Target, an RNA-binding protein from Actinomycetes: MVSRLVSDRGWNESVTSARVFAQWARLVGEDVAEHAQPVALKDGELTVRASSTAWATQLRLLQGKLLHKIAAGVGNGVVKRMRIQGPTAPSWRKGPRHVPGRGPRDTYG

Starting binder, a 119-residue nanobody (VHH): QVQLVESGGGLVQAGGSLRLSCAASGITLSNYVVGWYRQAPGKERELVAGINDDGSIIYYADSVKGRFTISRDNAKNTVYLQMNSLKPEDTAVYYCAAWTLDDGFTPYWGQGTQVTVSS

A model of the two together, with the target as the first chain:
């Protein structure tokens, strides 16, 4: 790693990438944000984990559109591509089956 | 102004086939992700097949994989769902939906077409 030679570019990416995480719900909307969370942004690749396989599939179909929405909010070149992961699918589940929208257990069920 | 119109539904015996069409007006489907959803009575709507704007990504639910085929004909502004080897559990209202984030997240929905598979 040659940190001395790239500090200015690295600083800009760190500041801008923090905005993606901080503004996630505003960028993608509250319904999407309830079921998908950003995990990492590295070299322009945003990794997102979906709460269900169904949401992961819908997000993969939306990748190009999501990238456009993010760019409109935080600028071009910040997120260049997305990698969408489903949940780790354990053999048991008592939560979502899935249902887009509210989580499996809100304050009032 | 914008309309998605599904057609091709009907009553069919188990093992039969149907082809659904979703014809769009007021938008150019080549700019949109299109999905076929279904909703059986008392159940939540589920995505059964989806196709992205250029056709390079296609999704099928496990319950229909190998039996259903989604395709798009952008010159006709139409998306199709070929449904083969139909089962009674495929009975539902089928909706096409088209969405893009450029229009503020809101999908356009068709009115739906009923598919009924009798045993």

The site is a helical surface of the target, where the hydrophobic Val28, Val32, Ala54, Trp55, Leu61, Leu62 and Leu66 lie among the polar or charged Asp31, Thr57, Gln58, Arg60, Lys65 and Lys69. Numbering is sequential along each chain, with no antibody scheme applied. None of these binders has been made or assayed, and all structures and outcomes are computed.

In the starting nanobody, Val33 of CDR1 and Ile57 and Tyr59 of CDR2 gather around target Leu61, while Asp53 and the backbone of Asn31 engage target Lys65. From CDR3, Trp99 rests on target Leu62, Leu101 on Lys65, Leu66 and Lys69, and Phe105 on Val28 and Lys69. Each mutant is built on and compared with the incumbent, the best design so far, and its substitutions are carried forward only if it ranks higher.

D53K+D102V+F105E ranks lower than the starting design. The mutant cannot be placed on the target with confidence, so only the former contacts offer clues. Lys53 replaces the acidic partner of target Lys65 with a like charge, and Glu105 removes a ring that lay against target Val28 and Lys69. Binder Asp102 had no stable contact. Charge repulsion and lost packing are both plausible, but cannot be separated.

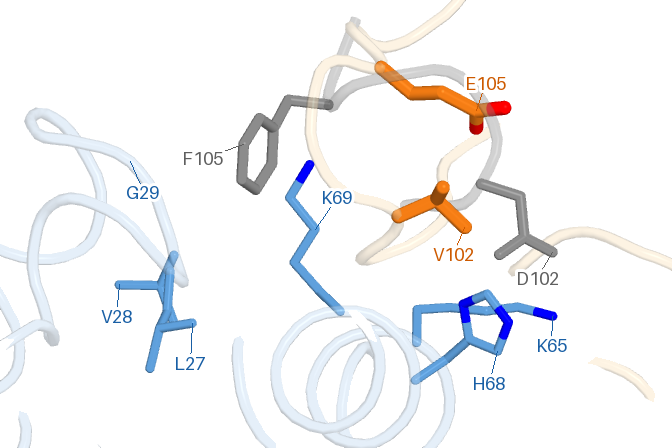
F105E and D102V are overlaid on the incumbent's pose, with old side chains in gray, new ones in orange and target residues, including Val28, Lys65 and Lys69, in blue. Here and below, any dashes link polar atoms that lie close in one sampled model; the text goes by what most predictions agree on, which may be fewer bonds.

T100D, in CDR3, is predicted to impair binding. Binder Thr100 only grazes target Lys65, and although an aspartate might in principle pair with that lysine, no reliable pose emerges. So slight a contact does not explain the loss.

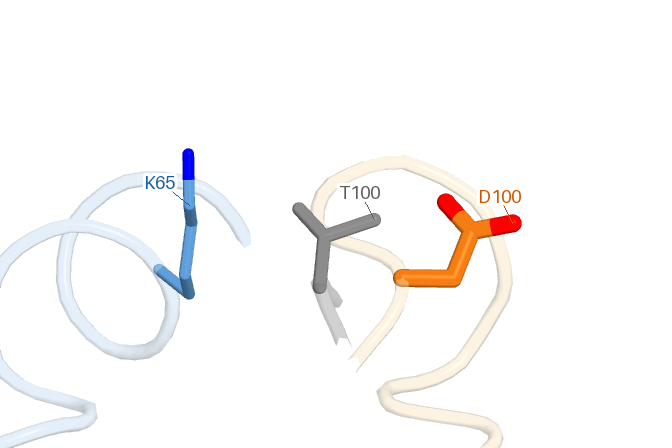
T100D is overlaid on the incumbent's pose beside target Lys65.

The mutant V33L+Y59Q also ranks lower, and its placement is uncertain. Both original side chains rest on target Leu61, with the tyrosine extending to Thr57. Leucine may crowd position 33, or glutamine may cover the helix less well than a ring does.

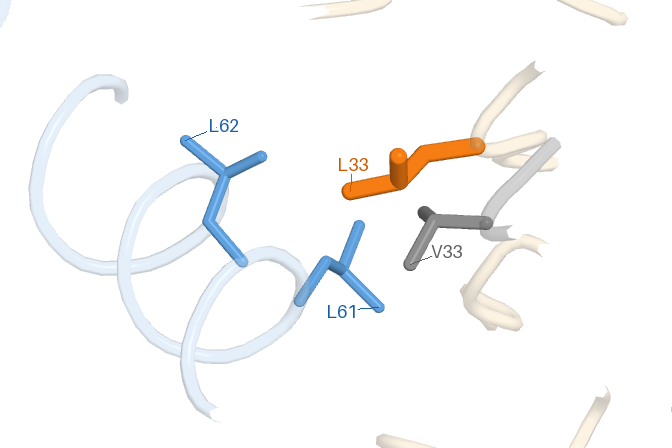
V33L is shown with target Leu61 and Leu62.

With D53Y the ranking is essentially unchanged, and the starting design remains the incumbent. The salt bridge from this CDR2 position to target Lys65 gives way to packing of tyrosine against the same residue. Lysine has a long aliphatic stem as well as a charged tip, so one kind of contact appears able to stand in for the other.

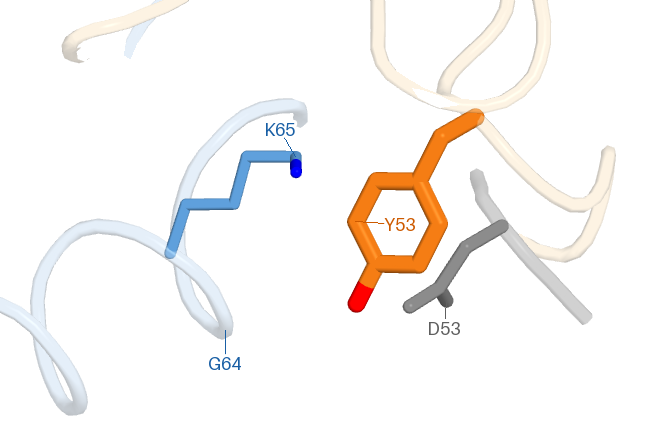
D53Y is shown with target Gly64 and Lys65.

Y32F ranks higher and becomes the incumbent. The substitution removes a hydroxyl from an aromatic ring in CDR1, but neither tyrosine nor phenylalanine touches the target consistently. The contacts therefore leave the gain unexplained, and an effect on the shape of the loop is only a conjecture.

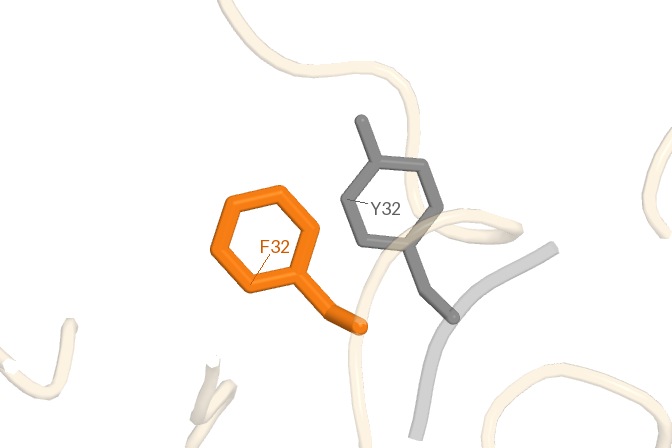
Y32F is shown with no target residue near enough to be drawn.

Y59K+W99F is predicted to impair binding severely, and Y32F alone is retained. Binder Tyr59 had covered target Thr57 and Leu61, and Trp99 had covered Leu62, whereas the mutant has no dependable pose. Reducing aromatic surface in CDR2 and CDR3 at once may loosen the hold on the leucine pair, though this mutant does not show which substitution matters.

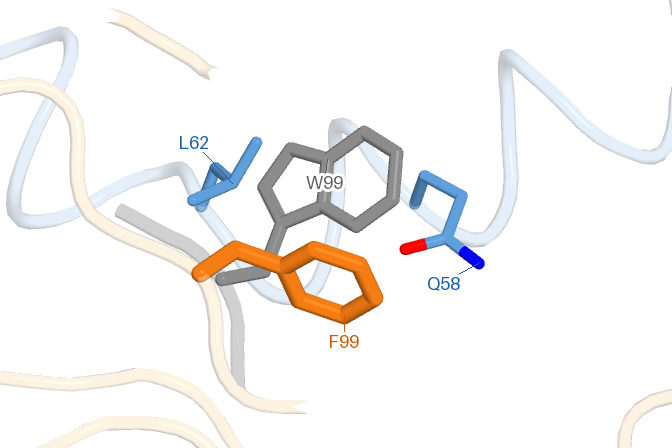
W99F is overlaid on the incumbent's pose near target Gln58 and Leu62.

Y59K+T100M+P107M ranks far higher, and all three substitutions join Y32F in the incumbent. Binder Lys59 lies against target Thr57 and Leu61 as the tyrosine did, so a ring is not required there. Met100 only brushes target Leu62, losing the threonine's faint contact with Lys65, and Met107 just reaches Gln58, where proline had no lasting contact.

Elsewhere, binder Trp99 gains a hydrogen bond to the backbone of target Gln58, and the backbone of Asp102 gains one to target Lys69, while the bond from Asn31 to target Lys65 disappears. CDR3 may be settling differently against the helices, but the gain belongs to the three substitutions as a set.

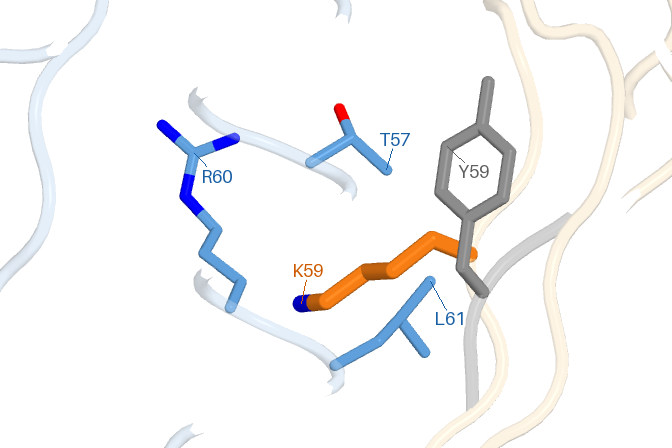
Y59K is shown with target Thr57, Arg60 and Leu61.

N52Y+W99G+D102A falls far below this new incumbent and yields no trustworthy pose. Glycine deletes the indole that spanned target Gln58, Leu61 and Leu62, along with its hydrogen bond, which is a likely cost. However, tyrosine also adds bulk where binder Asn52 met target Leu61, and alanine replaces a residue whose backbone bonded to target Lys69, so the cause is not isolated.

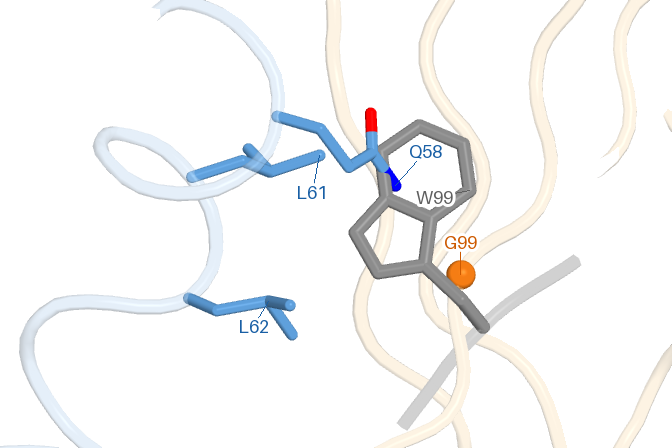
W99G is shown with target Gln58, Leu61 and Leu62.

On its own, W99F ranks far lower. Phenylalanine keeps an aromatic ring, but it is smaller than tryptophan and has no ring NH to donate to the backbone of target Gln58. The complex is no longer modelled with confidence, which suggests that, with the surrounding residues as they stand, the indole's bond or its reach across target Leu61 and Leu62 matters.

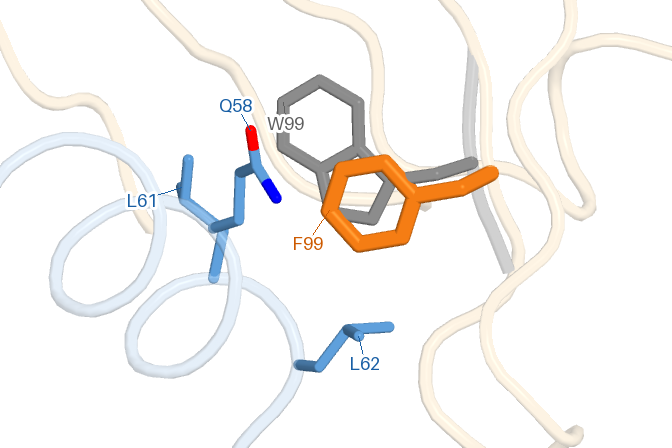
W99F is overlaid on the incumbent's pose against target Gln58, Leu61 and Leu62.

I57L+W99F is predicted to improve binding, and both substitutions are carried forward. In CDR2, Leu57 takes over the isoleucine's contact with target Leu61. Binder Phe99 sits against target Gln58 and Leu62, without the hydrogen bond or the Leu61 contact of tryptophan, and Phe105 loses a contact with target Val32.

Because W99F alone ranks far lower on the same incumbent, I57L is what makes the smaller ring acceptable. Moving the side-chain branch one carbon outward may improve the fit around target Leu61 as position 99 withdraws from it. The effect of I57L by itself is unknown.

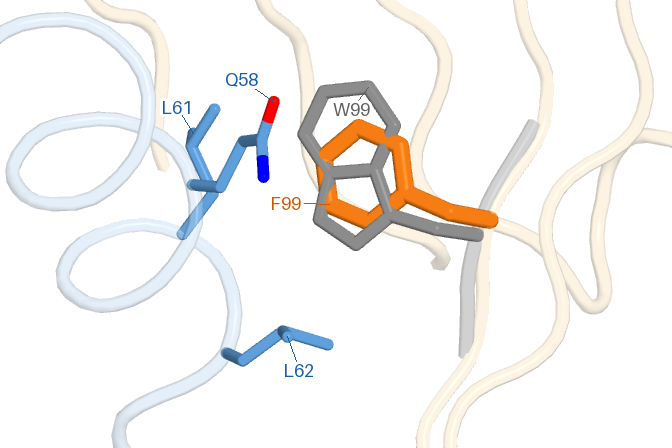
W99F is shown among target Gln58, Leu61 and Leu62.

For L57W+I58S the prediction is a large loss of binding, with no well-defined pose. Tryptophan is much bulkier than the leucine that fitted against target Leu61 and may not find room. Binder Ile58 scarcely contacts that residue, so any effect of serine is more likely to arise within CDR2 itself.

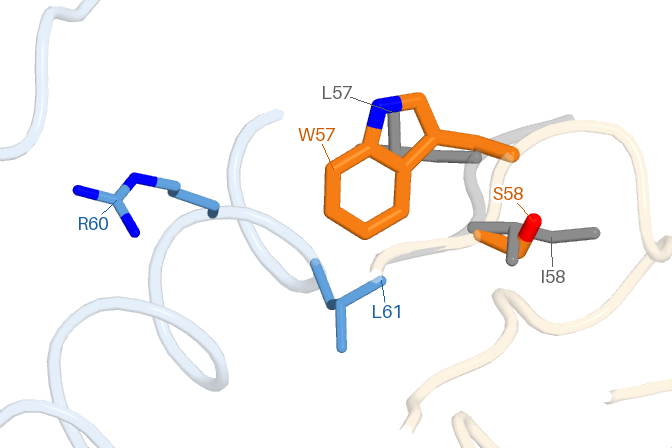
L57W and I58S are overlaid on the incumbent's pose beside target Arg60 and Leu61.

V33I ranks far lower. Binder Val33 nestles against target Leu61 and Leu62, and one additional methylene group is enough to leave the pose unresolved. The simplest inference is a tightly packed position with no spare volume, which also agrees with the earlier mutant containing V33L.

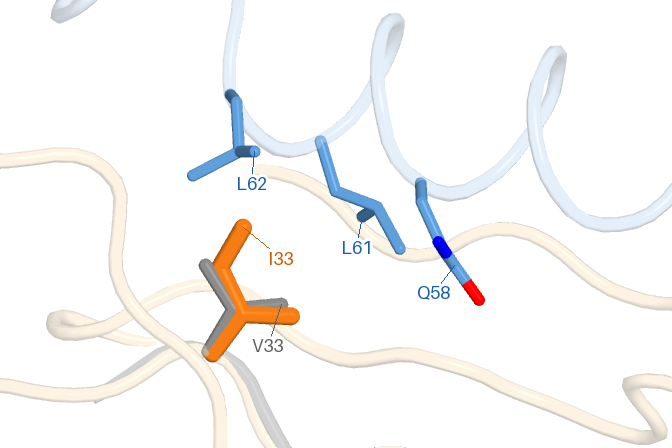
V33I is overlaid on the incumbent's pose near target Gln58, Leu61 and Leu62.

Predicted binding drops sharply with G50A+F105Y, which finds no convincing placement. In the incumbent, Gly50 lies at the edge of contact with target Leu61, and Phe105 now rests on target Asp31, Trp55 and Leu62. The added methyl group could crowd the CDR2 surface, or the added hydroxyl could be costly to bury; neither change is examined alone.

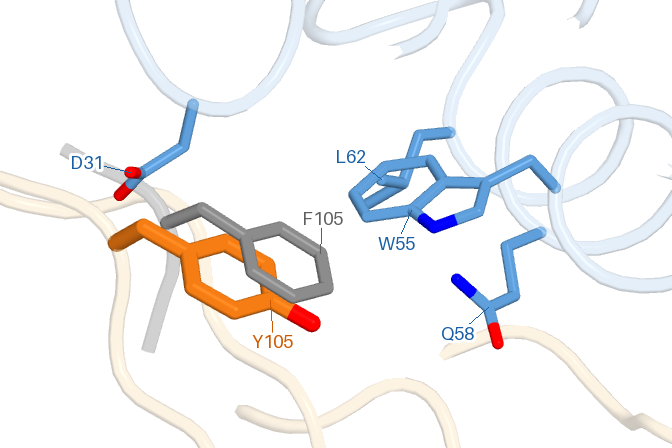
F105Y is overlaid on the incumbent's pose with target Asp31, Trp55, Gln58 and Leu62.

V33Y+L101P likewise ranks far lower, and its binding mode is undetermined. Tyrosine brings a large ring to the apparently confined space beside target Leu61 and Leu62. Proline constrains the CDR3 backbone and removes a leucine that reached target Val32, Leu62, Lys65, Leu66 and Lys69. Either change could be sufficient.

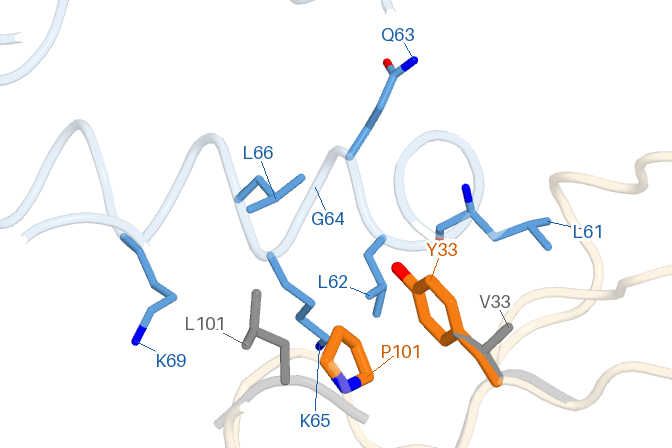
L101P and V33Y are overlaid on the incumbent's pose along target residues including Leu61, Leu62, Lys65, Leu66 and Lys69.

F99W+F105L is predicted to impair binding greatly. A pose is still obtained, but it shifts. The restored Trp99 adds target Leu61 to the Gln58 and Leu62 contacts, whereas Leu105 keeps target Asp31 and Trp55 and loses Leu62. Framework Leu47 also parts from target Ala54. Since tryptophan serves well in earlier incumbents, the loss may reflect its fit alongside binder Leu57, the missing ring at position 105, or both.

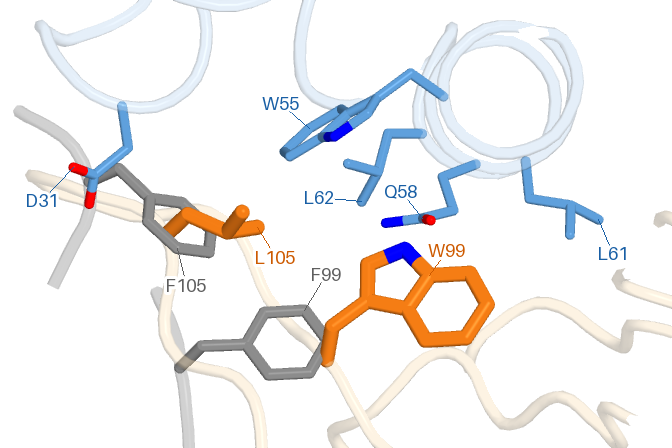
F105L and F99W are shown with target Asp31, Trp55, Gln58, Leu61 and Leu62.

D53G ranks far below the incumbent. Glycine removes the salt bridge to target Lys65, and no credible pose remains. Tyrosine is tolerated here in the starting design, so loss of charge is probably not the whole explanation. Glycine offers the lysine no side chain at all and may also make CDR2 more flexible.

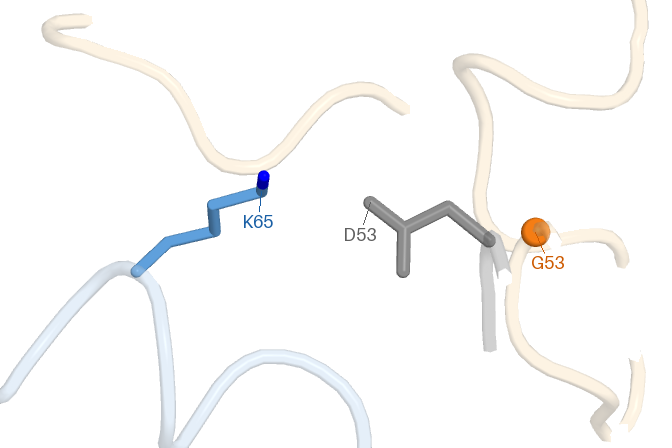
D53G is overlaid on the incumbent's pose beside target Lys65.

L57Y+D103S ranks far lower and cannot be positioned reliably. Tyrosine replaces the leucine lying against target Leu61, and serine removes a CDR3 charge in marginal contact with target Lys69. As with L57W, an aromatic residue may be too large for position 57, although in both cases a second substitution clouds the comparison.

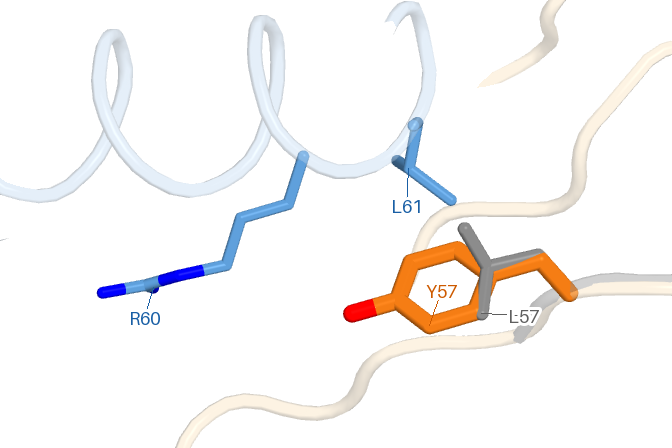
L57Y is overlaid on the incumbent's pose near target Arg60 and Leu61.

The best design overall is Y32F+I57L+Y59K+W99F+T100M+P107M, which ranks far higher than the starting nanobody and has a confidently predicted interface.

Final sequence: QVQLVESGGGLVQAGGSLRLSCAASGITLSNFVVGWYRQAPGKERELVAGINDDGSLIKYADSVKGRFTISRDNAKNTVYLQMNSLKPEDTAVYYCAAFMLDDGFTMYWGQGTQVTVSS

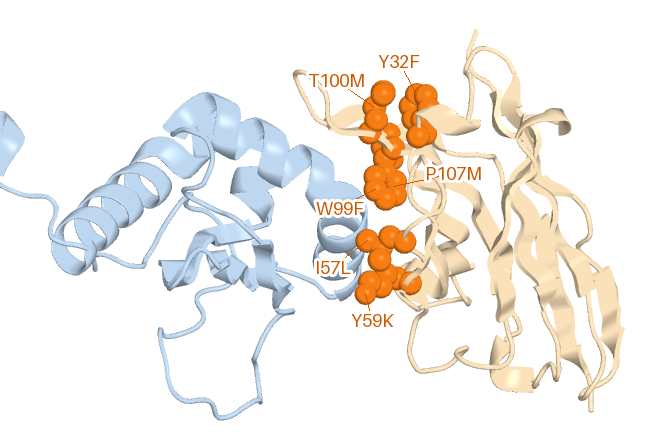
The whole final complex is shown with the target in pale blue, the binder in pale orange and the side chains that differ from the start as orange spheres.

The predictions favor a binder that encloses target Leu61 and Leu62 with closely sized side chains: a small valine at position 33, an aliphatic residue at 57 and an aromatic ring at 99. The last two are best chosen together, since Phe99 is favored with Leu57 and disfavored with Ile57. Position 59 suits a side chain long enough to lie along target Thr57 and Leu61, as lysine and tyrosine both do. In CDR3, the favored design keeps Leu101 between target Val32, Leu62, Leu66 and the two lysines, and Phe105 against target Asp31, Trp55 and Leu62.

Around this core, binder position 53 needs a side chain that engages target Lys65, by charge or by packing. The backbone of Asp102 bonds to target Lys69, while in the framework Tyr37 bonds to target Gln58 and Leu47 covers Ala54, Thr57 and Gln58. Binder Phe32 is favored without a steady contact, and Met100 and Met107 only as part of a set with Lys59.

The predictions argue most directly against enlarging Val33, placing glycine at 53 or placing aspartate at 100. On the weaker evidence of combined substitutions, they also discourage aromatic bulk at 57, glycine at 99, proline at 101 and replacement of Phe105.